# Side-chain swaps in a minibinder against a DUF7079 family protein

The target is a DUF7079 family protein from Pseudomonadota.

Target sequence: MLPPGEDLKDRQPVWDYLQYFWMDTDPEILFPRIVNICANSKYSLDEIEQIFWNELEPAVGFNLWGIAGEWAGFEIDWLSERILKKNRFGRPLPLRQLRPHASHWWGRLKSAVSARRDSEHAGSVA

Starting binder sequence: SDAETRAAAIALLRRLRDALSELLARLNAAGGGPDKDDARQTIRDVLDKYKDVIANAQNNDELIDLVIEMFFIVPKAKKILRQ

Predicted structure:
């Protein structure tokens, strides 16, 4: 997977939707659309895991620590600049038991993206 | 359920309508510039679309499409207002 600064065109749509797991609003309403963006992206499930845990979480994890965090989303240029400063690209995934909110949504996202891609039939099952 | 999804989408749309109305009022008070003119027109257009969608939407996808459109407008308008 390319470094995030070398992949902005393909990375930014994924960032723009994944950020909603860290907004001060229930992401459930957007969840099917977040699944669609991820499933239709060029990224493998392992790459989406890296983007979720090593790019989004370091950049926007702070938003859920306050009483009145951002709820409508961060502007994409601001979000992109913050990700480029804070990402852990190329590093091991973080300890997930210390991040229960993100772990809940990652588990659901992983399952849904996998199921969506399996149903699209890339070759071996008809 | 479909009814729960509809209610949640409408609640979000109302919250977004209120936020965009406030941003429009602040942009009007801030005065001119082509970026601010564009932001005001974008907000007016989406608030008109909100009225139509609330009255006429046939399915939850129409509501959710507008939620996403309004979500992307809010942070852009905030950025323009700070300029």

All structures and binding outcomes here are computed predictions, and none has been measured.

## Pro75Ser

For Pro75Ser, the predicted binding verdict is unfavorable. The binder's Pro75, in helix 3, rests against the target loop formed by Gly73, Phe74 and Glu75. Serine gives no reliable pose, perhaps because its small polar side chain covers too little of that loop. The starting design remains the current lead.

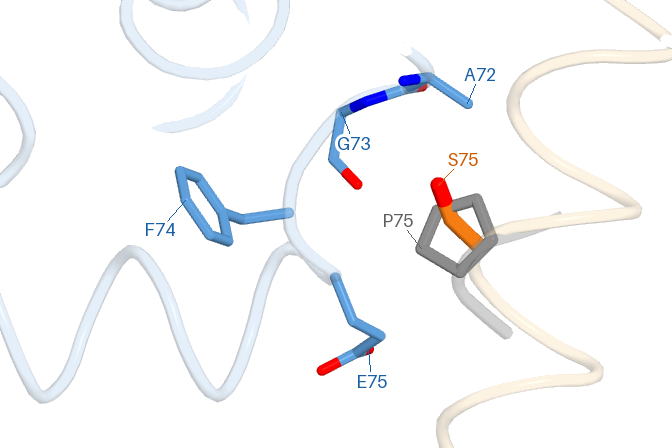
Pro75Ser overlaid on the lead's pose near target Ala72 to Glu75, with the old side chain gray, the new one orange and target residues blue. Here and below, any dashes link polar atoms that lie close in one sampled model; some don't hold up in repeat predictions, and the text doesn't count them.

## Leu12Tyr

Placed in the current lead, Leu12Tyr appears unfavorable to predicted binding. Leucine in helix 1 touches target Ile29, a natural aliphatic pairing. The variant cannot be placed with confidence, possibly because tyrosine is too bulky here, and is dropped.

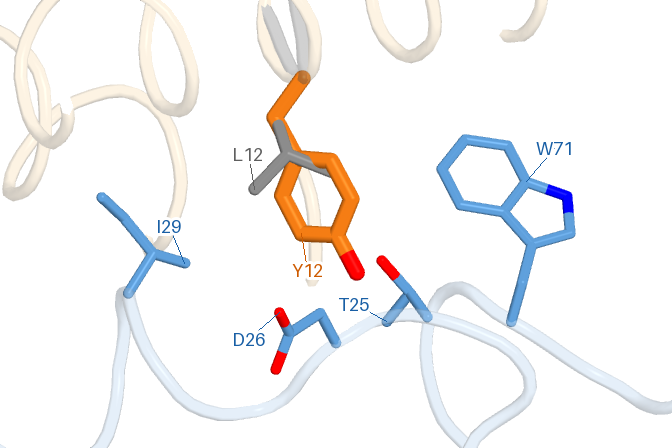
Leu12Tyr overlaid on the lead's pose near target Thr25, Asp26, Ile29 and Trp71.

## Pro75Ala

Bearing Pro75Ala, the binder is expected to bind less strongly. Its pose is uncertain, and the swap is discarded. Alanine suits helices but, like serine, is small, suggesting that contact with target Gly73 to Glu75 matters more than helix propensity alone.

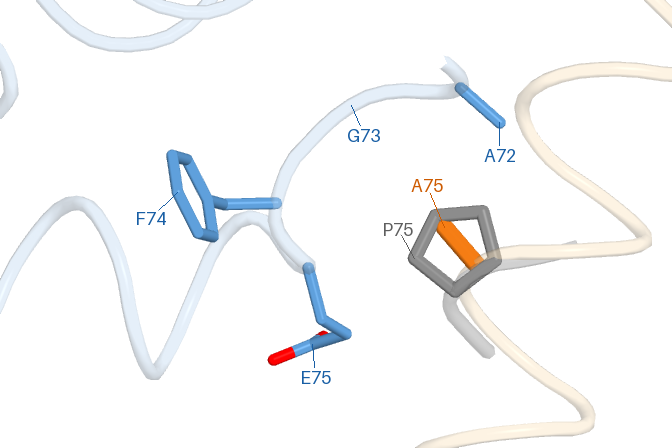
Pro75Ala overlaid on the lead's pose near target Ala72 to Glu75.

## Phe72Tyr

The Phe72Tyr swap hurts predicted binding. The binder's Phe72, in helix 3, lies against target Asp16 and Tyr17. Tyrosine adds only a hydroxyl, which may be hard to accommodate, but no dependable pose shows why. The lead is unchanged.

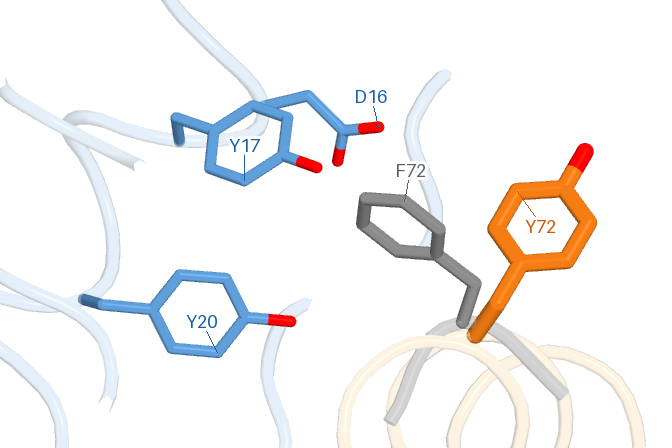
Phe72Tyr beside target Asp16, Tyr17 and Tyr20.

## Phe71Gly

With Phe71Gly, the modelled binder holds the target less firmly. This helix 3 phenylalanine meets target Tyr20, Leu30, Trp71 and Ala72. Glycine, which leaves the pose unresolved, probably empties a hydrophobic patch and loosens the helix. Phenylalanine stays.

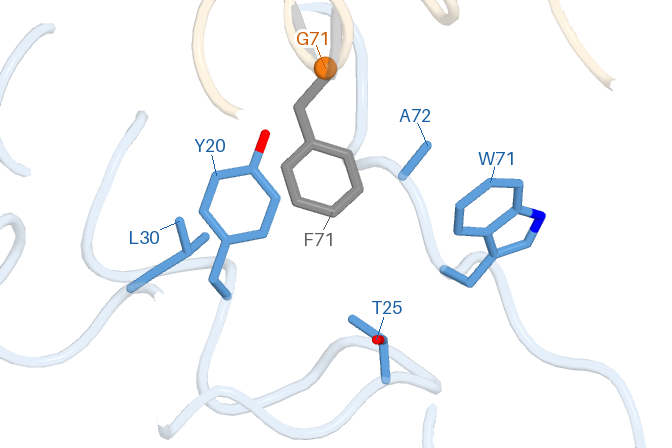
Phe71Gly overlaid on the lead's pose near target Tyr20, Thr25, Leu30, Trp71 and Ala72.

## Leu16Trp/Asp61Ser

The computed verdict on Leu16Trp/Asp61Ser is unfavorable. In the lead, Leu16 of helix 1 touches target Trp71, while Asp61 of helix 3 makes a salt bridge and a backbone hydrogen bond with target Arg33. The variant has no convincing pose and is dropped. Crowding, lost charge or both could be responsible.

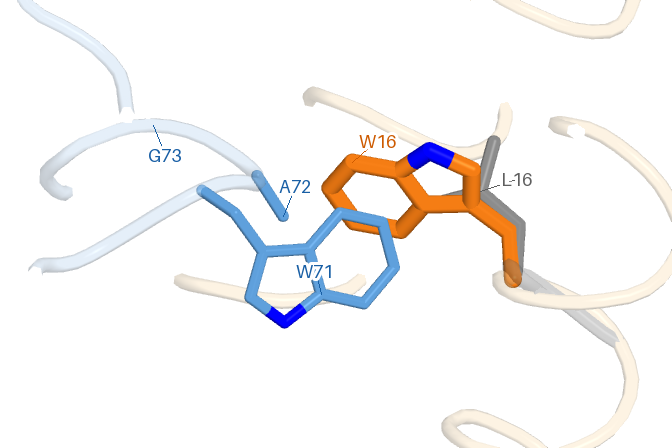
Leu16Trp overlaid on the lead's pose near target Trp71, Ala72 and Gly73.

## Asp61Gln

In the current lead, Asp61Gln seems unfavorable to predicted binding. Glutamine can form hydrogen bonds but cannot replace aspartate's salt bridge to target Arg33. The pose becomes uncertain, suggesting that the charge matters, and aspartate is retained.

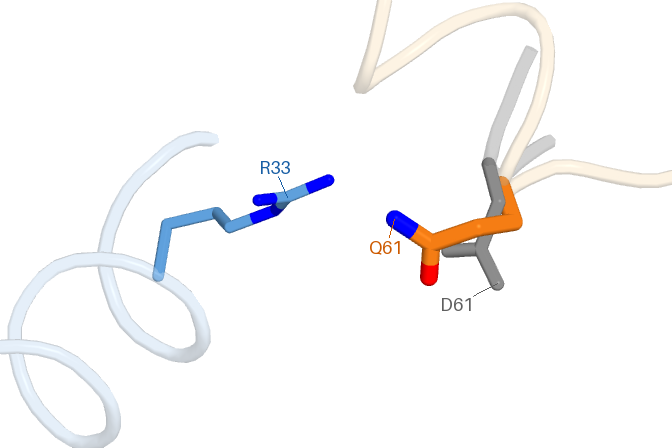
Asp61Gln beside target Arg33.

## Arg15Asn/Lys78Ser

Bearing Arg15Asn/Lys78Ser, the binder is predicted to bind less strongly. Its Arg15 in helix 1 lies against target Trp71, and its Lys78 in helix 3 pairs with target Glu70. Both replacements are shorter and uncharged, so either might explain the lack of a settled pose. Neither is kept.

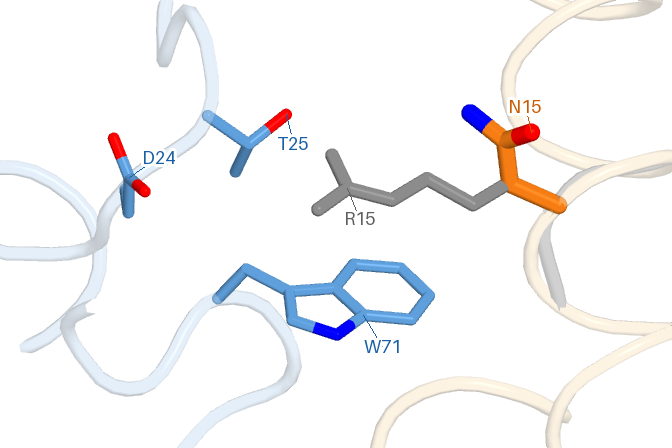
Arg15Asn overlaid on the lead's pose near target Asp24, Thr25 and Trp71.

## Ile68Leu

The Ile68Leu swap helps predicted binding. Both side chains, in helix 3, contact target Tyr17, Leu30 and Arg33, while the binder's Leu12 loses its contact with target Ile29. These contacts do not explain the gain, though leucine's different branching may fit the surface or the helix better. This variant becomes the current lead.

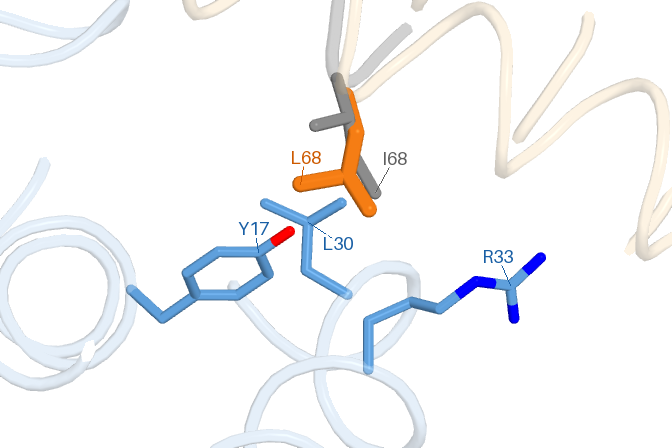
Ile68Leu beside target Tyr17, Leu30 and Arg33.

## Ile64Tyr

With Ile64Tyr, the binder is expected to hold the target far less firmly. This helix 3 isoleucine sits against target Ile29 and Arg33. Tyrosine yields no trustworthy pose, plausibly because its ring crowds that space, and the Ile68Leu lead stands.

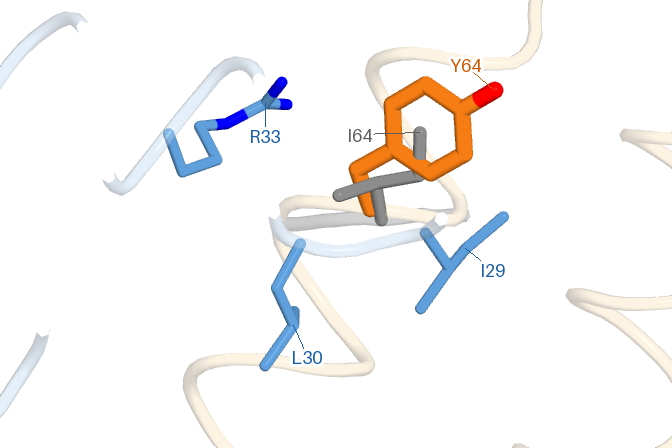
Ile64Tyr overlaid on the lead's pose near target Ile29, Leu30 and Arg33.

## Pro75Lys

For Pro75Lys, the predicted verdict is strongly favorable. Lysine preserves proline's contacts with target Gly73, Phe74 and Glu75, and adds a salt bridge to target Asp16 and a hydrogen bond to target Tyr20. Unlike serine or alanine, it seems long enough to cover the loop while delivering a positive charge to partners beyond it. Although the binder's Ala9 loses contact with target Ile29, Ile68Leu/Pro75Lys becomes the current lead.

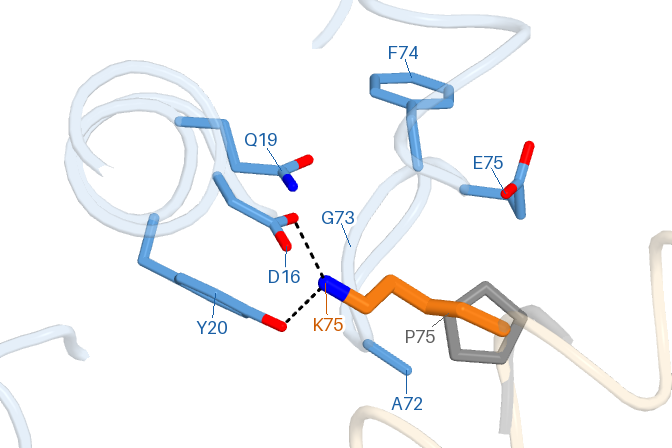
Pro75Lys beside target Asp16, Gln19, Tyr20 and Ala72 to Glu75.

## Leu16Phe

Added to the current lead, Leu16Phe appears highly unfavorable to predicted binding. Leucine touches target Trp71, whereas phenylalanine leaves the pose in doubt and is not kept. Consistent with the earlier tryptophan variant, there may be too little room for an aromatic ring.

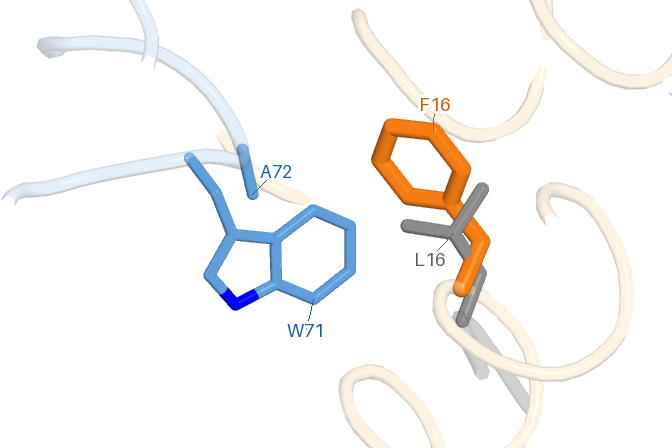
Leu16Phe beside target Trp71 and Ala72.

## Phe71Trp/Arg82Gln

Bearing Phe71Trp/Arg82Gln, the binder is predicted to bind far less strongly. The new tryptophan keeps contact with target Tyr20, Leu30 and Ala72, reaches Gly73 and hydrogen-bonds to the Ala72 backbone, but loses the target's Trp71. Near the end of helix 3, the binder's Arg82 only grazes target Glu75, and glutamine makes no lasting contact. An oversized ring or the lost charge could outweigh the new hydrogen bond, but the swaps cannot be separated. Both are dropped.

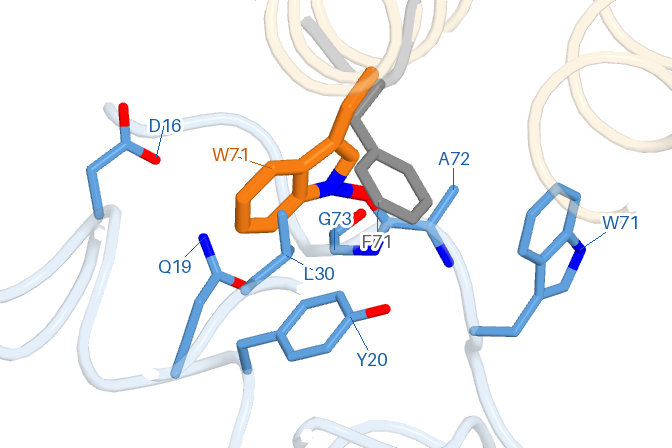
Phe71Trp beside target Asp16, Gln19, Tyr20, Leu30 and Trp71 to Gly73.

## Ile64Val/Lys75Glu

The Ile64Val/Lys75Glu pair greatly hurts predicted binding and gives no credible pose. Valine shortens a side chain that touches target Arg33. Glutamate reverses the charge that pairs with target Asp16, near the target's equally acidic Glu75. Repulsion is a plausible cause, though valine may contribute. The lead is unchanged.

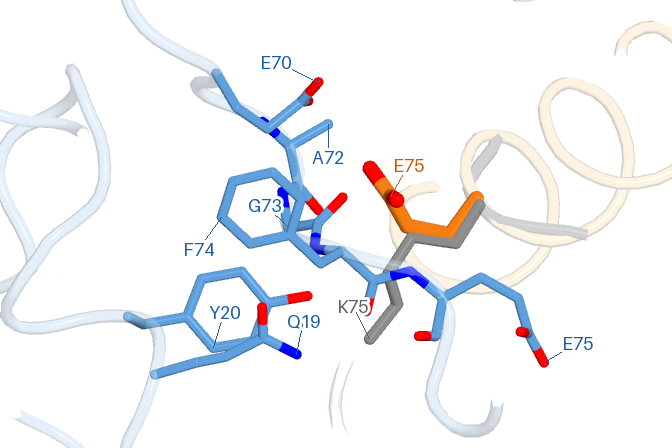
Lys75Glu overlaid on the lead's pose near target Gln19, Tyr20, Glu70 and Ala72 to Glu75.

## Asp65Trp

With Asp65Trp, the modelled binder holds the target far less firmly. Asp65 in helix 3 supplies a second salt bridge to target Arg33. Tryptophan removes the charge and adds bulk, either of which may explain the uncertain pose. Aspartate stays.

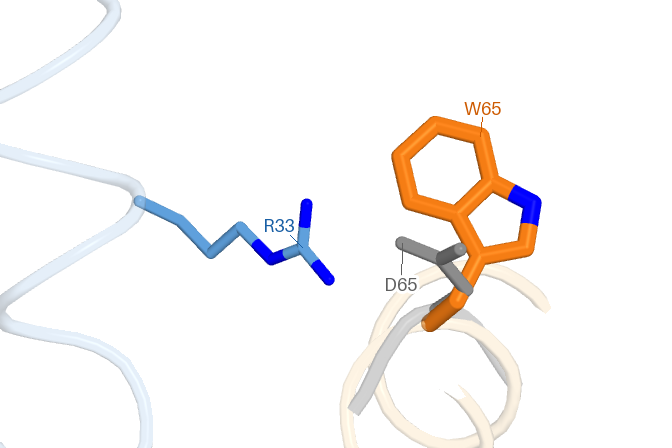
Asp65Trp beside target Arg33.

## Phe71Leu/Lys76Glu

The computed verdict on Phe71Leu/Lys76Glu is favorable. Leucine keeps target Tyr20 and Ala72 but gives up target Leu30 and Trp71, and the binder's Phe72 loses target Asp16 and Tyr17. In helix 3, Lys76 has no persistent target contact, while its glutamate replacement lies near the like charge of target Glu75. The contacts do not account for the gain, and neither swap can be credited alone. Both are carried forward.

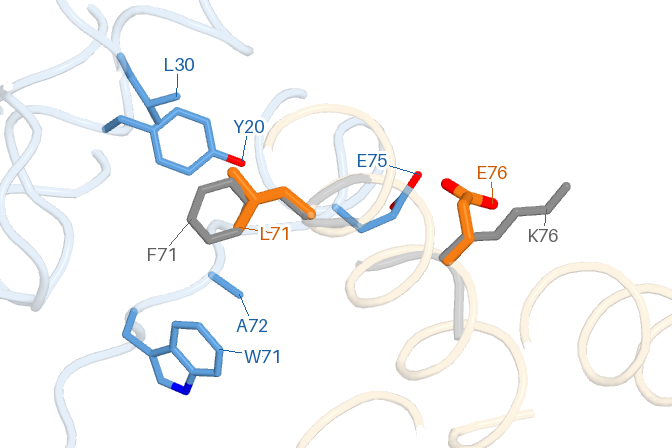
Phe71Leu/Lys76Glu beside target Tyr20, Leu30, Trp71, Ala72 and Glu75.

## The final design and the target's preferences

The best design overall is Ile68Leu/Phe71Leu/Pro75Lys/Lys76Glu, predicted to bind far better than the start and with a confidently modelled interface.

Final binder sequence: SDAETRAAAIALLRRLRDALSELLARLNAAGGGPDKDDARQTIRDVLDKYKDVIANAQNNDELIDLVLEMLFIVKEAKKILRQ

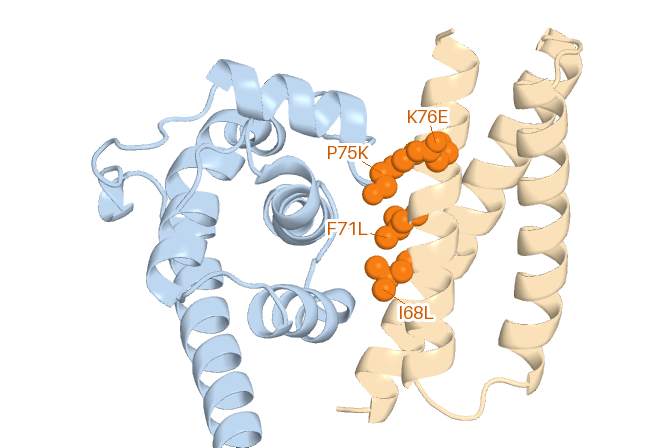
The final complex, with the target pale blue, the binder pale orange and side chains that differ from the start as orange spheres.

The predictions favor a binder whose helix 3 combines complementary charges with moderately sized hydrophobic side chains. Binder Asp61 and Asp65 pair with target Arg33, and Ile64 rests against it. Leucine at binder position 68 suits target Tyr17 and Leu30, and leucine at 71, tested only alongside Lys76Glu, meets target Tyr20 and Ala72. The largest predicted gain comes from a long, positive side chain at binder position 75, reaching target Asp16 and Tyr20. Binder Lys78 pairs with target Glu70, and Lys79 with target Glu75 and Asp77. On helix 1, Leu12, Arg15, Leu16 and Ala19 surround the target's Trp71, with Leu12 also touching target Ile29.

The predictions disfavor aromatic replacements at binder positions 12, 16, 64 and 65, tyrosine at 72, glycine at 71, small residues at 75 and loss of the acids facing target Arg33. Tryptophan at 71, glutamate at 75 and shortening of Arg15 or Lys78 also look unpromising, although each appears only in a paired swap.